# Mutating a nanobody against a dinitrogenase iron-molybdenum cofactor protein

Our target is a bacterial dinitrogenase iron-molybdenum cofactor protein.

The target sequence: MKVAFAIEAGDGLNAQVCPNFGRAPRFLIVDSKDNSTEVLENKAAQEAHGAGTGAAAMISKHGVQAIVAGRFGPKAFDALSAAEIAMYEAPADQTVKTVLVQIQAGTLKKL

The starting nanobody, numbered sequentially: QVQLVESGGGLVQPGRSLRLSCAASGYITGVLLMAWYRQAPGKQRELVASIFRDGETYYADSVKGRFTISRDNGKNTVYLQMNSLKPEDTAVYYCNVGFFDYWGQGTQVTVSS

Every structure and every change in binding here is a computed prediction, unconfirmed by measurement.

## The CDR3 and CDR2 aromatics

We begin with Phe99Asn/Phe100Trp in the nanobody's CDR3, and the result is predicted to bind more loosely than the start, our first working design. Phe99 lies against target Met1, Val3, Ser32 and Leu100, whereas asparagine keeps only Ser32. Trp100 adds contacts with target Met1 and Leu100, but our Asp101 loses a hydrogen bond. Losing the ring at 99 is plausibly costly, though we cannot separate the two mutations.

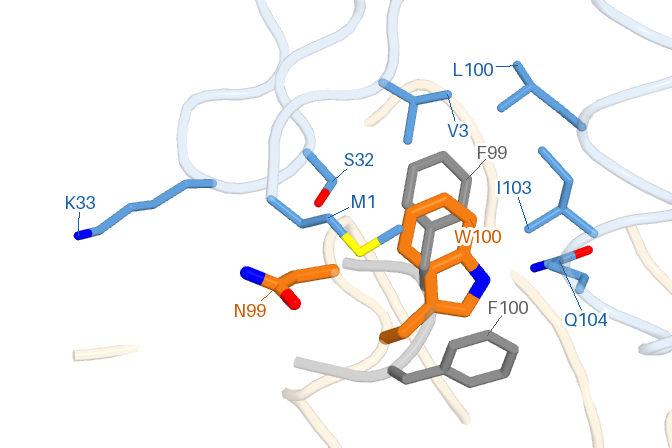
Phe99Asn/Phe100Trp near target Met1, Ser32 and Leu100, with old side chains gray, new ones orange and target residues blue. Only one of the repeated predictions is pictured each time, with dashes for its possible hydrogen bonds; a bond that most other predictions lack is treated as absent in the text.

Next comes Phe52Tyr/Glu56Leu in CDR2, and predicted affinity falls sharply. Phe52 sits among target Leu13, Lys97, Leu100 and Val101, while Glu56 forms a salt bridge with that lysine. The variant cannot be placed reliably on the target, so we have no new contacts to interpret.

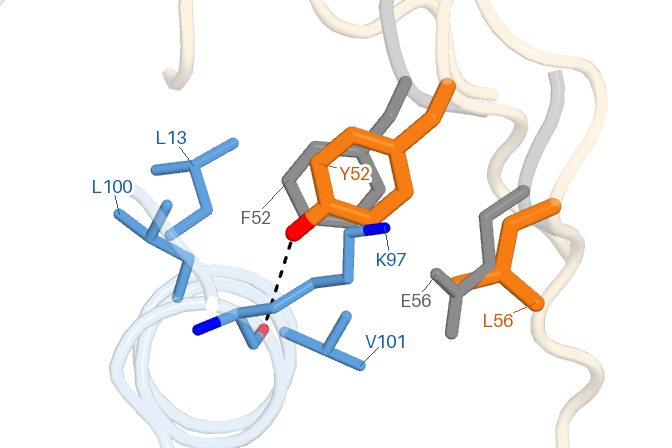
Phe52Tyr/Glu56Leu with target Leu13, Lys97, Leu100 and Val101.

## The target's strand and helix

Versus the working design, Leu32Ile in CDR1 is predicted to bind better. Both residues make a backbone hydrogen bond to Asn35 on a target strand, but isoleucine also packs against it. Branching close to the backbone may suit that spot. We carry Leu32Ile forward.

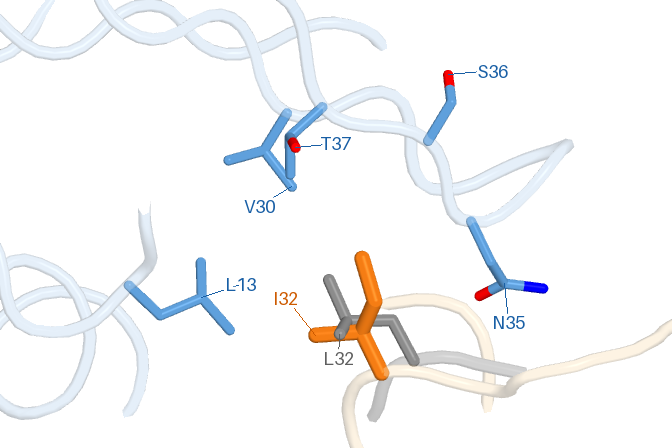
Leu32Ile beside target Val30, Asn35 and Ser36.

Now we evaluate Phe100Tyr, and the modelled binder is looser than the working design. The ring trades its packing against target Ile103 and Gln104 for a hydrogen bond to the Ile103 backbone, and contacts shift in CDR1 too. That bond apparently does not repay what is lost.

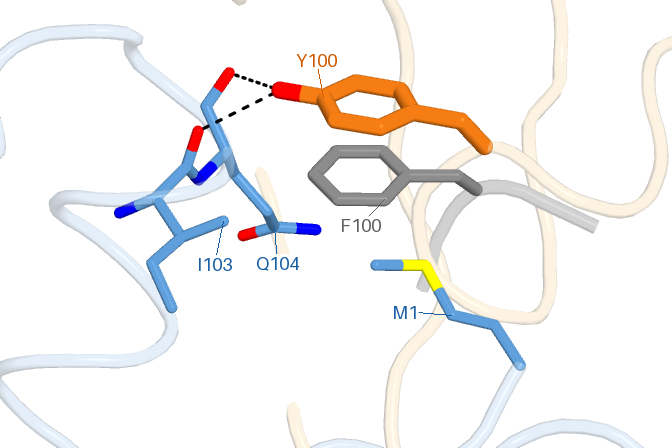
Phe100Tyr near target Met1, Ile103 and Gln104.

With Gly30Asn in CDR1, predicted affinity stays about the same. Either residue only grazes target Asn35, so the added amide finds no real partner. We keep glycine.

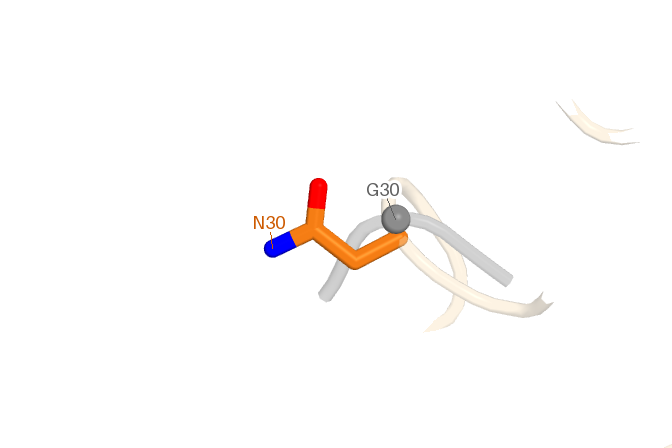
Gly30Asn, with no target residue near enough to draw.

## Contacts across the three loops

Against the working design, Ser50Gly/Asp101Glu is expected to bind worse. Glycine removes a CDR2 hydrogen bond to target Gln104, although our Asn96 picks one up. Glu101 preserves the hydrogen bonds to target Met1 and Ser32, while our Thr29 loses its backbone bond to target Asn35. The missing serine hydroxyl is one suspect, but neither mutation is tested alone.

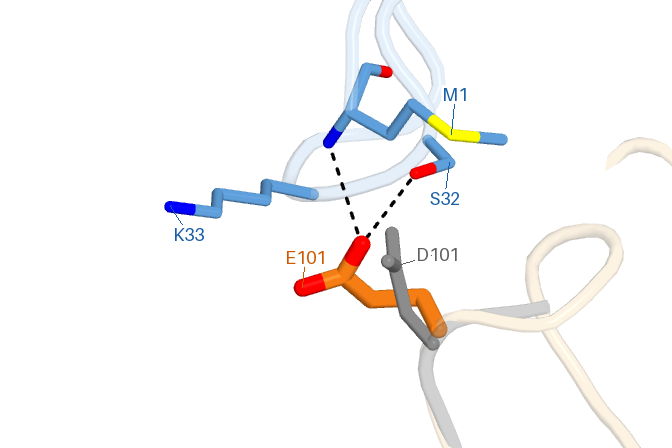
Asp101Glu with target Met1, Ser32 and Lys33.

Here we examine Phe52Tyr by itself, and the prediction is a far looser binder. Once again no trustworthy pose emerges. A single added hydroxyl is enough, perhaps because the largely nonpolar patch around target Leu13, Leu100 and Val101 accommodates it poorly.

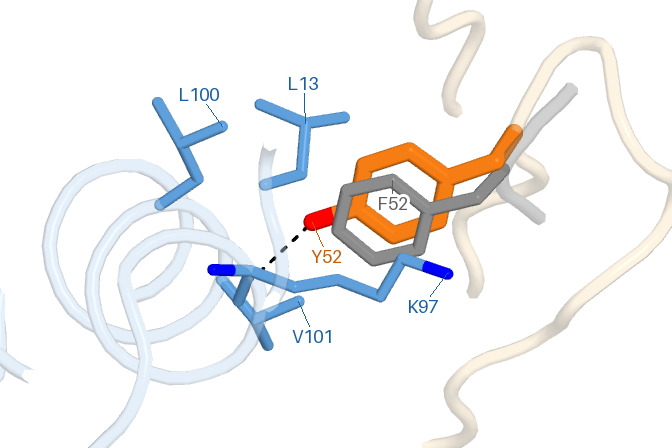
Phe52Tyr among target Leu13, Lys97, Leu100 and Val101.

We turn to Gly30Ser, and predicted affinity improves. Serine, like glycine, hardly reaches target Asn35, and our Thr29 and Asp101 each give up a contact, so the contacts do not explain the gain. Gly30Ser joins Leu32Ile in the working design.

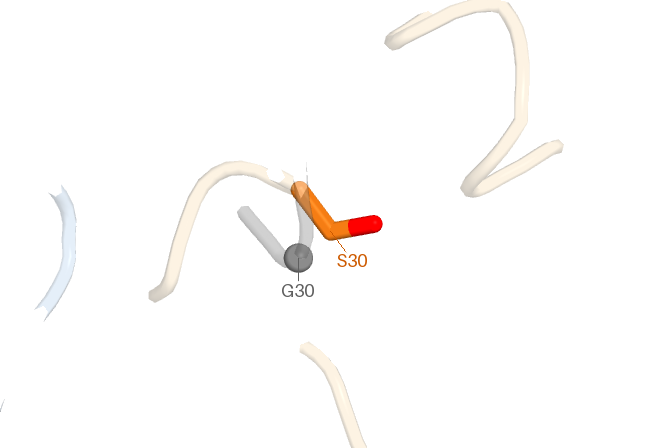
Gly30Ser, with no target residue within drawing distance.

Compared with that design, Gly98Leu in CDR3 is computed to bind worse. Glycine only brushes target Ser32, while leucine reaches target Leu100. Meanwhile, our Phe52 loses target Leu13, and our Phe100 leaves target Ile103 and Gln104. The added bulk may gain its contact at the expense of others.

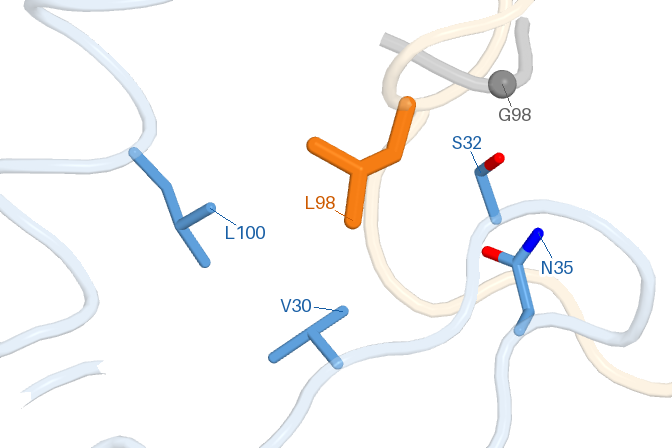
Gly98Leu near target Val30, Ser32 and Leu100.

The mutation under test is now Thr29Val in CDR1, and the predicted binder is much looser. Threonine hydrogen bonds to target Asn35 and the backbone of target Asp34. Valine has nearly the same shape yet holds no lasting contact, which points to the hydroxyl as the useful part.

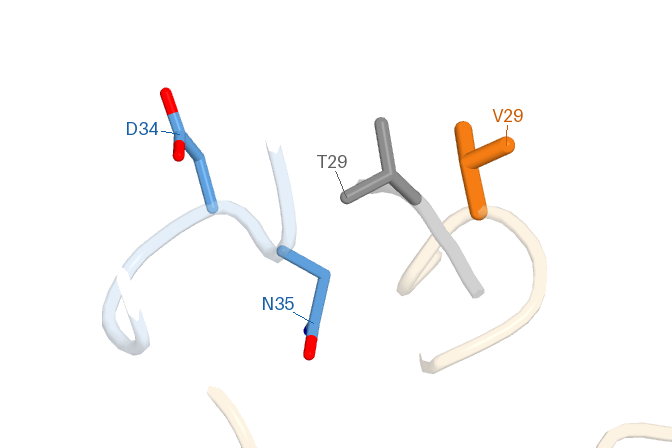
Thr29Val beside target Asp34 and Asn35.

## CDR2 and CDR3 along the target helix

For Glu56Ala, predicted affinity is roughly maintained. The salt bridge to target Lys97 gives way to simple packing against that lysine. The charge seems dispensable, possibly because our Asp54 also pairs with it. The working design keeps glutamate.

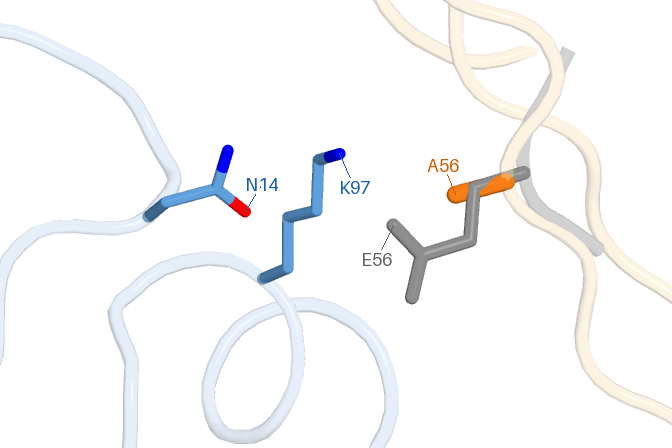
Glu56Ala with target Asn14 and Lys97.

Versus the working design, Gly98Leu/Asp101Ser binds worse in the prediction. Leu98 again meets target Leu100, and our Phe100 again lets go of target Ile103 and Gln104. Ser101 lacks even the aspartate's faint contacts with target Met1 and Ser32, so it offers no visible compensation.

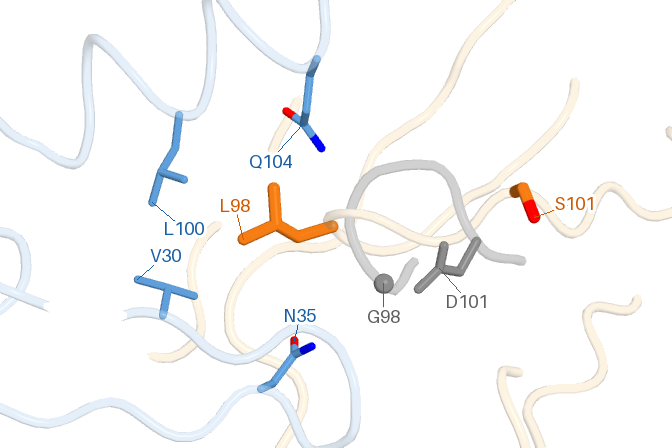
Gly98Leu/Asp101Ser near target Val30, Leu100 and Gln104, with the old binder laid onto the new pose.

We evaluate Phe52Tyr again, now with Ser30 present, and the modelled binder is far looser. This time we have a pose: tyrosine keeps the phenylalanine's neighbours and adds a hydrogen bond to the backbone of target Lys97, while our framework Tyr37 stops packing against target Gln104. That hardly explains so large a drop, though burying a hydroxyl may cost more than its bond returns.

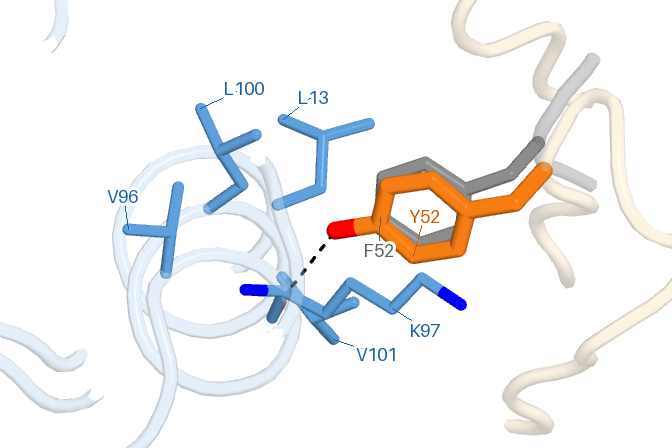
Phe52Tyr with target Leu13, Val96, Lys97, Leu100 and Val101.

Next is Ile28Thr/Gly98Leu, and predicted affinity rises. Leu98 and our Leu33 both gain contact with target Leu100, while our Phe100 loses its helix contacts as before. Gly98Leu alone was unfavorable on this same background, so Thr28 makes the difference here. Yet neither residue at CDR1 position 28 steadily touches the target, and an effect on loop shape is only a guess. We carry both mutations forward.

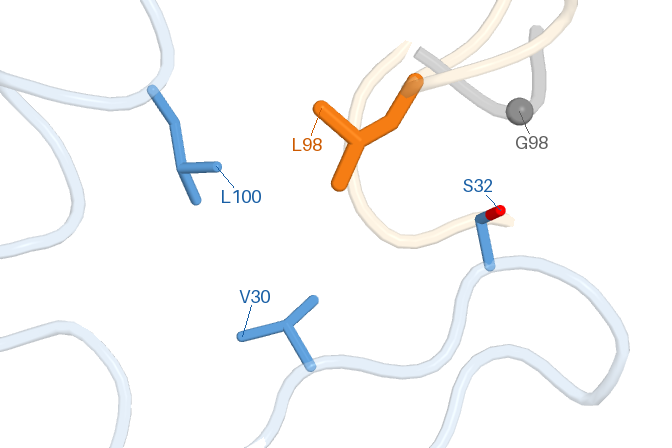
Gly98Leu beside target Val30, Ser32 and Leu100.

Relative to this new working design, Phe52Trp/Leu98Arg is predicted to bind far worse. Tryptophan touches the same target residues as phenylalanine, while arginine abandons target Leu100 and hydrogen bonds to target Ser32. A crowded ring, a charge near nonpolar surface, or both could be responsible.

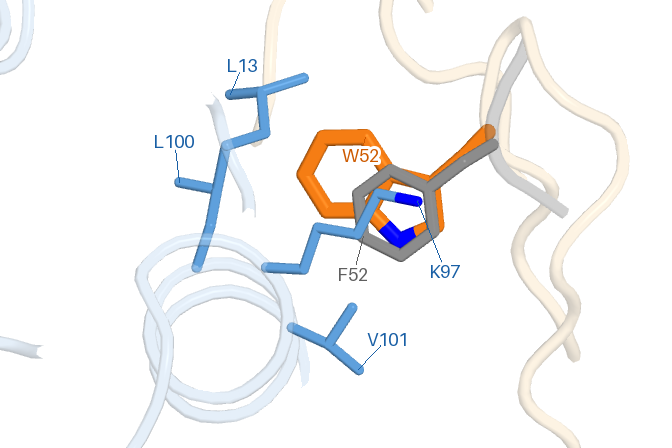
Phe52Trp among target Leu13, Lys97, Leu100 and Val101.

## The CDR1 and CDR2 surfaces

Consider Ile32Phe, which gives a looser predicted binder. The ring keeps its contacts with target Asn35 and spreads onto target Leu13, Val30, Ser36 and Thr37. However, our Thr29 and Arg53 lose hydrogen bonds to the target backbone, and our Leu33 loses target Leu100. The larger side chain probably disturbs an arrangement that compact isoleucine allows.

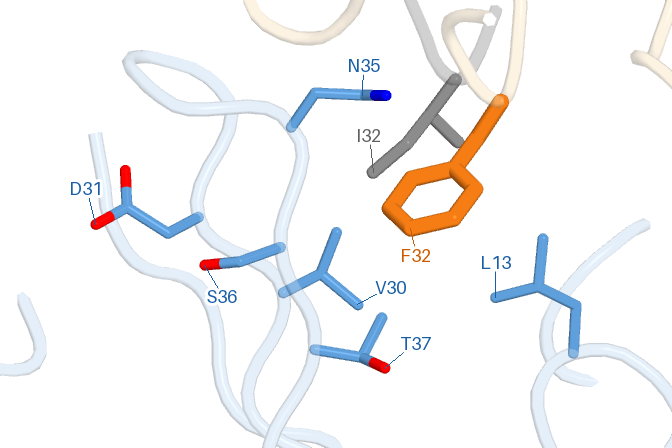
Ile32Phe near target Leu13, Val30, Asn35, Ser36 and Thr37.

With Phe52Asp, computed affinity drops steeply, and no reliable pose is found. A short, charged side chain replaces the ring that covered target Leu13, Leu100 and Val101. Presumably it can neither fill that space nor shed its water cheaply.

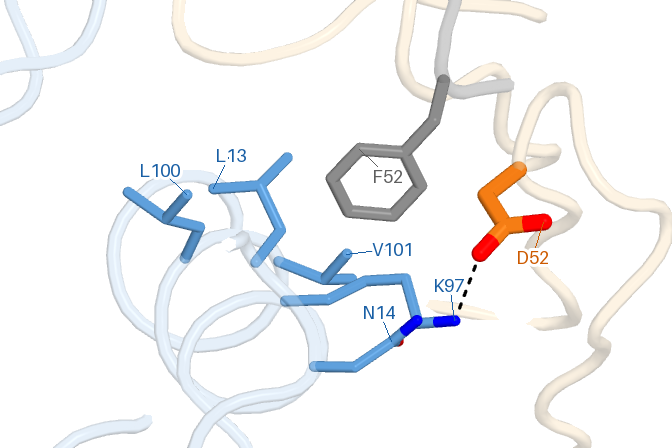
Phe52Asp with target Leu13, Lys97, Leu100 and Val101.

Set against the working design, Arg53Lys/Tyr58Phe in CDR2 is expected to bind worse. Phe58 still rests on target Val101, but lysine loses the arginine's hydrogen bond to the backbone of target Asn35, and our Thr29 and Leu33 lose contacts too. Arginine's reach may matter, although the paired mutations leave that open.

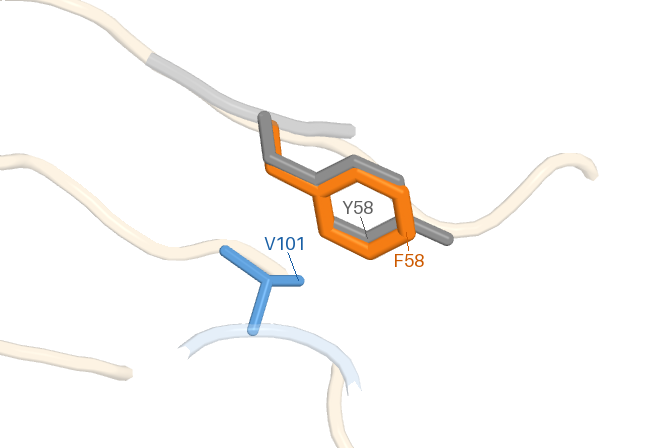
Tyr58Phe beside target Val101.

## The whole interface

Our best design carries Ile28Thr/Gly30Ser/Leu32Ile/Gly98Leu. It is predicted to bind far better than the start, with a confidently modelled interface.

Its sequence: QVQLVESGGGLVQPGRSLRLSCAASGYTTSVILMAWYRQAPGKQRELVASIFRDGETYYADSVKGRFTISRDNGKNTVYLQMNSLKPEDTAVYYCNVLFFDYWGQGTQVTVSS

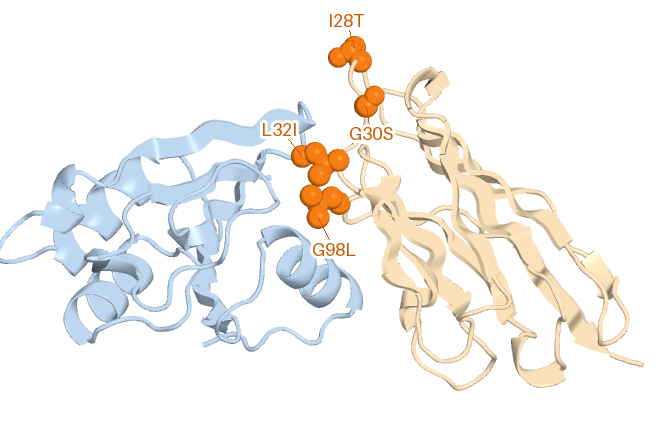
The final complex, with the target pale blue, the binder pale orange and the side chains that differ from the start as orange spheres.

So what does this target want? At its helix, the predictions favor phenylalanine at binder position 52, where every variant with tyrosine, tryptophan or aspartate fares far worse. They also support keeping our Phe99 on the nonpolar surface around target Val3 and Leu100, and our Ser50 opposite target Gln104, though that evidence comes from paired mutations. Binder position 100 prefers phenylalanine to tyrosine, and Leu98 is favored only alongside Thr28.

Around target Asp34 and Asn35, the predictions favor a hydroxyl at binder position 29, compact isoleucine at 32 and probably arginine at 53. Serine at 30 helps for reasons we cannot see, while the charge at 56 looks optional. The things to avoid are polarity at 52, loss of the hydroxyl at 29, and bulk that gains contacts by displacing those already there.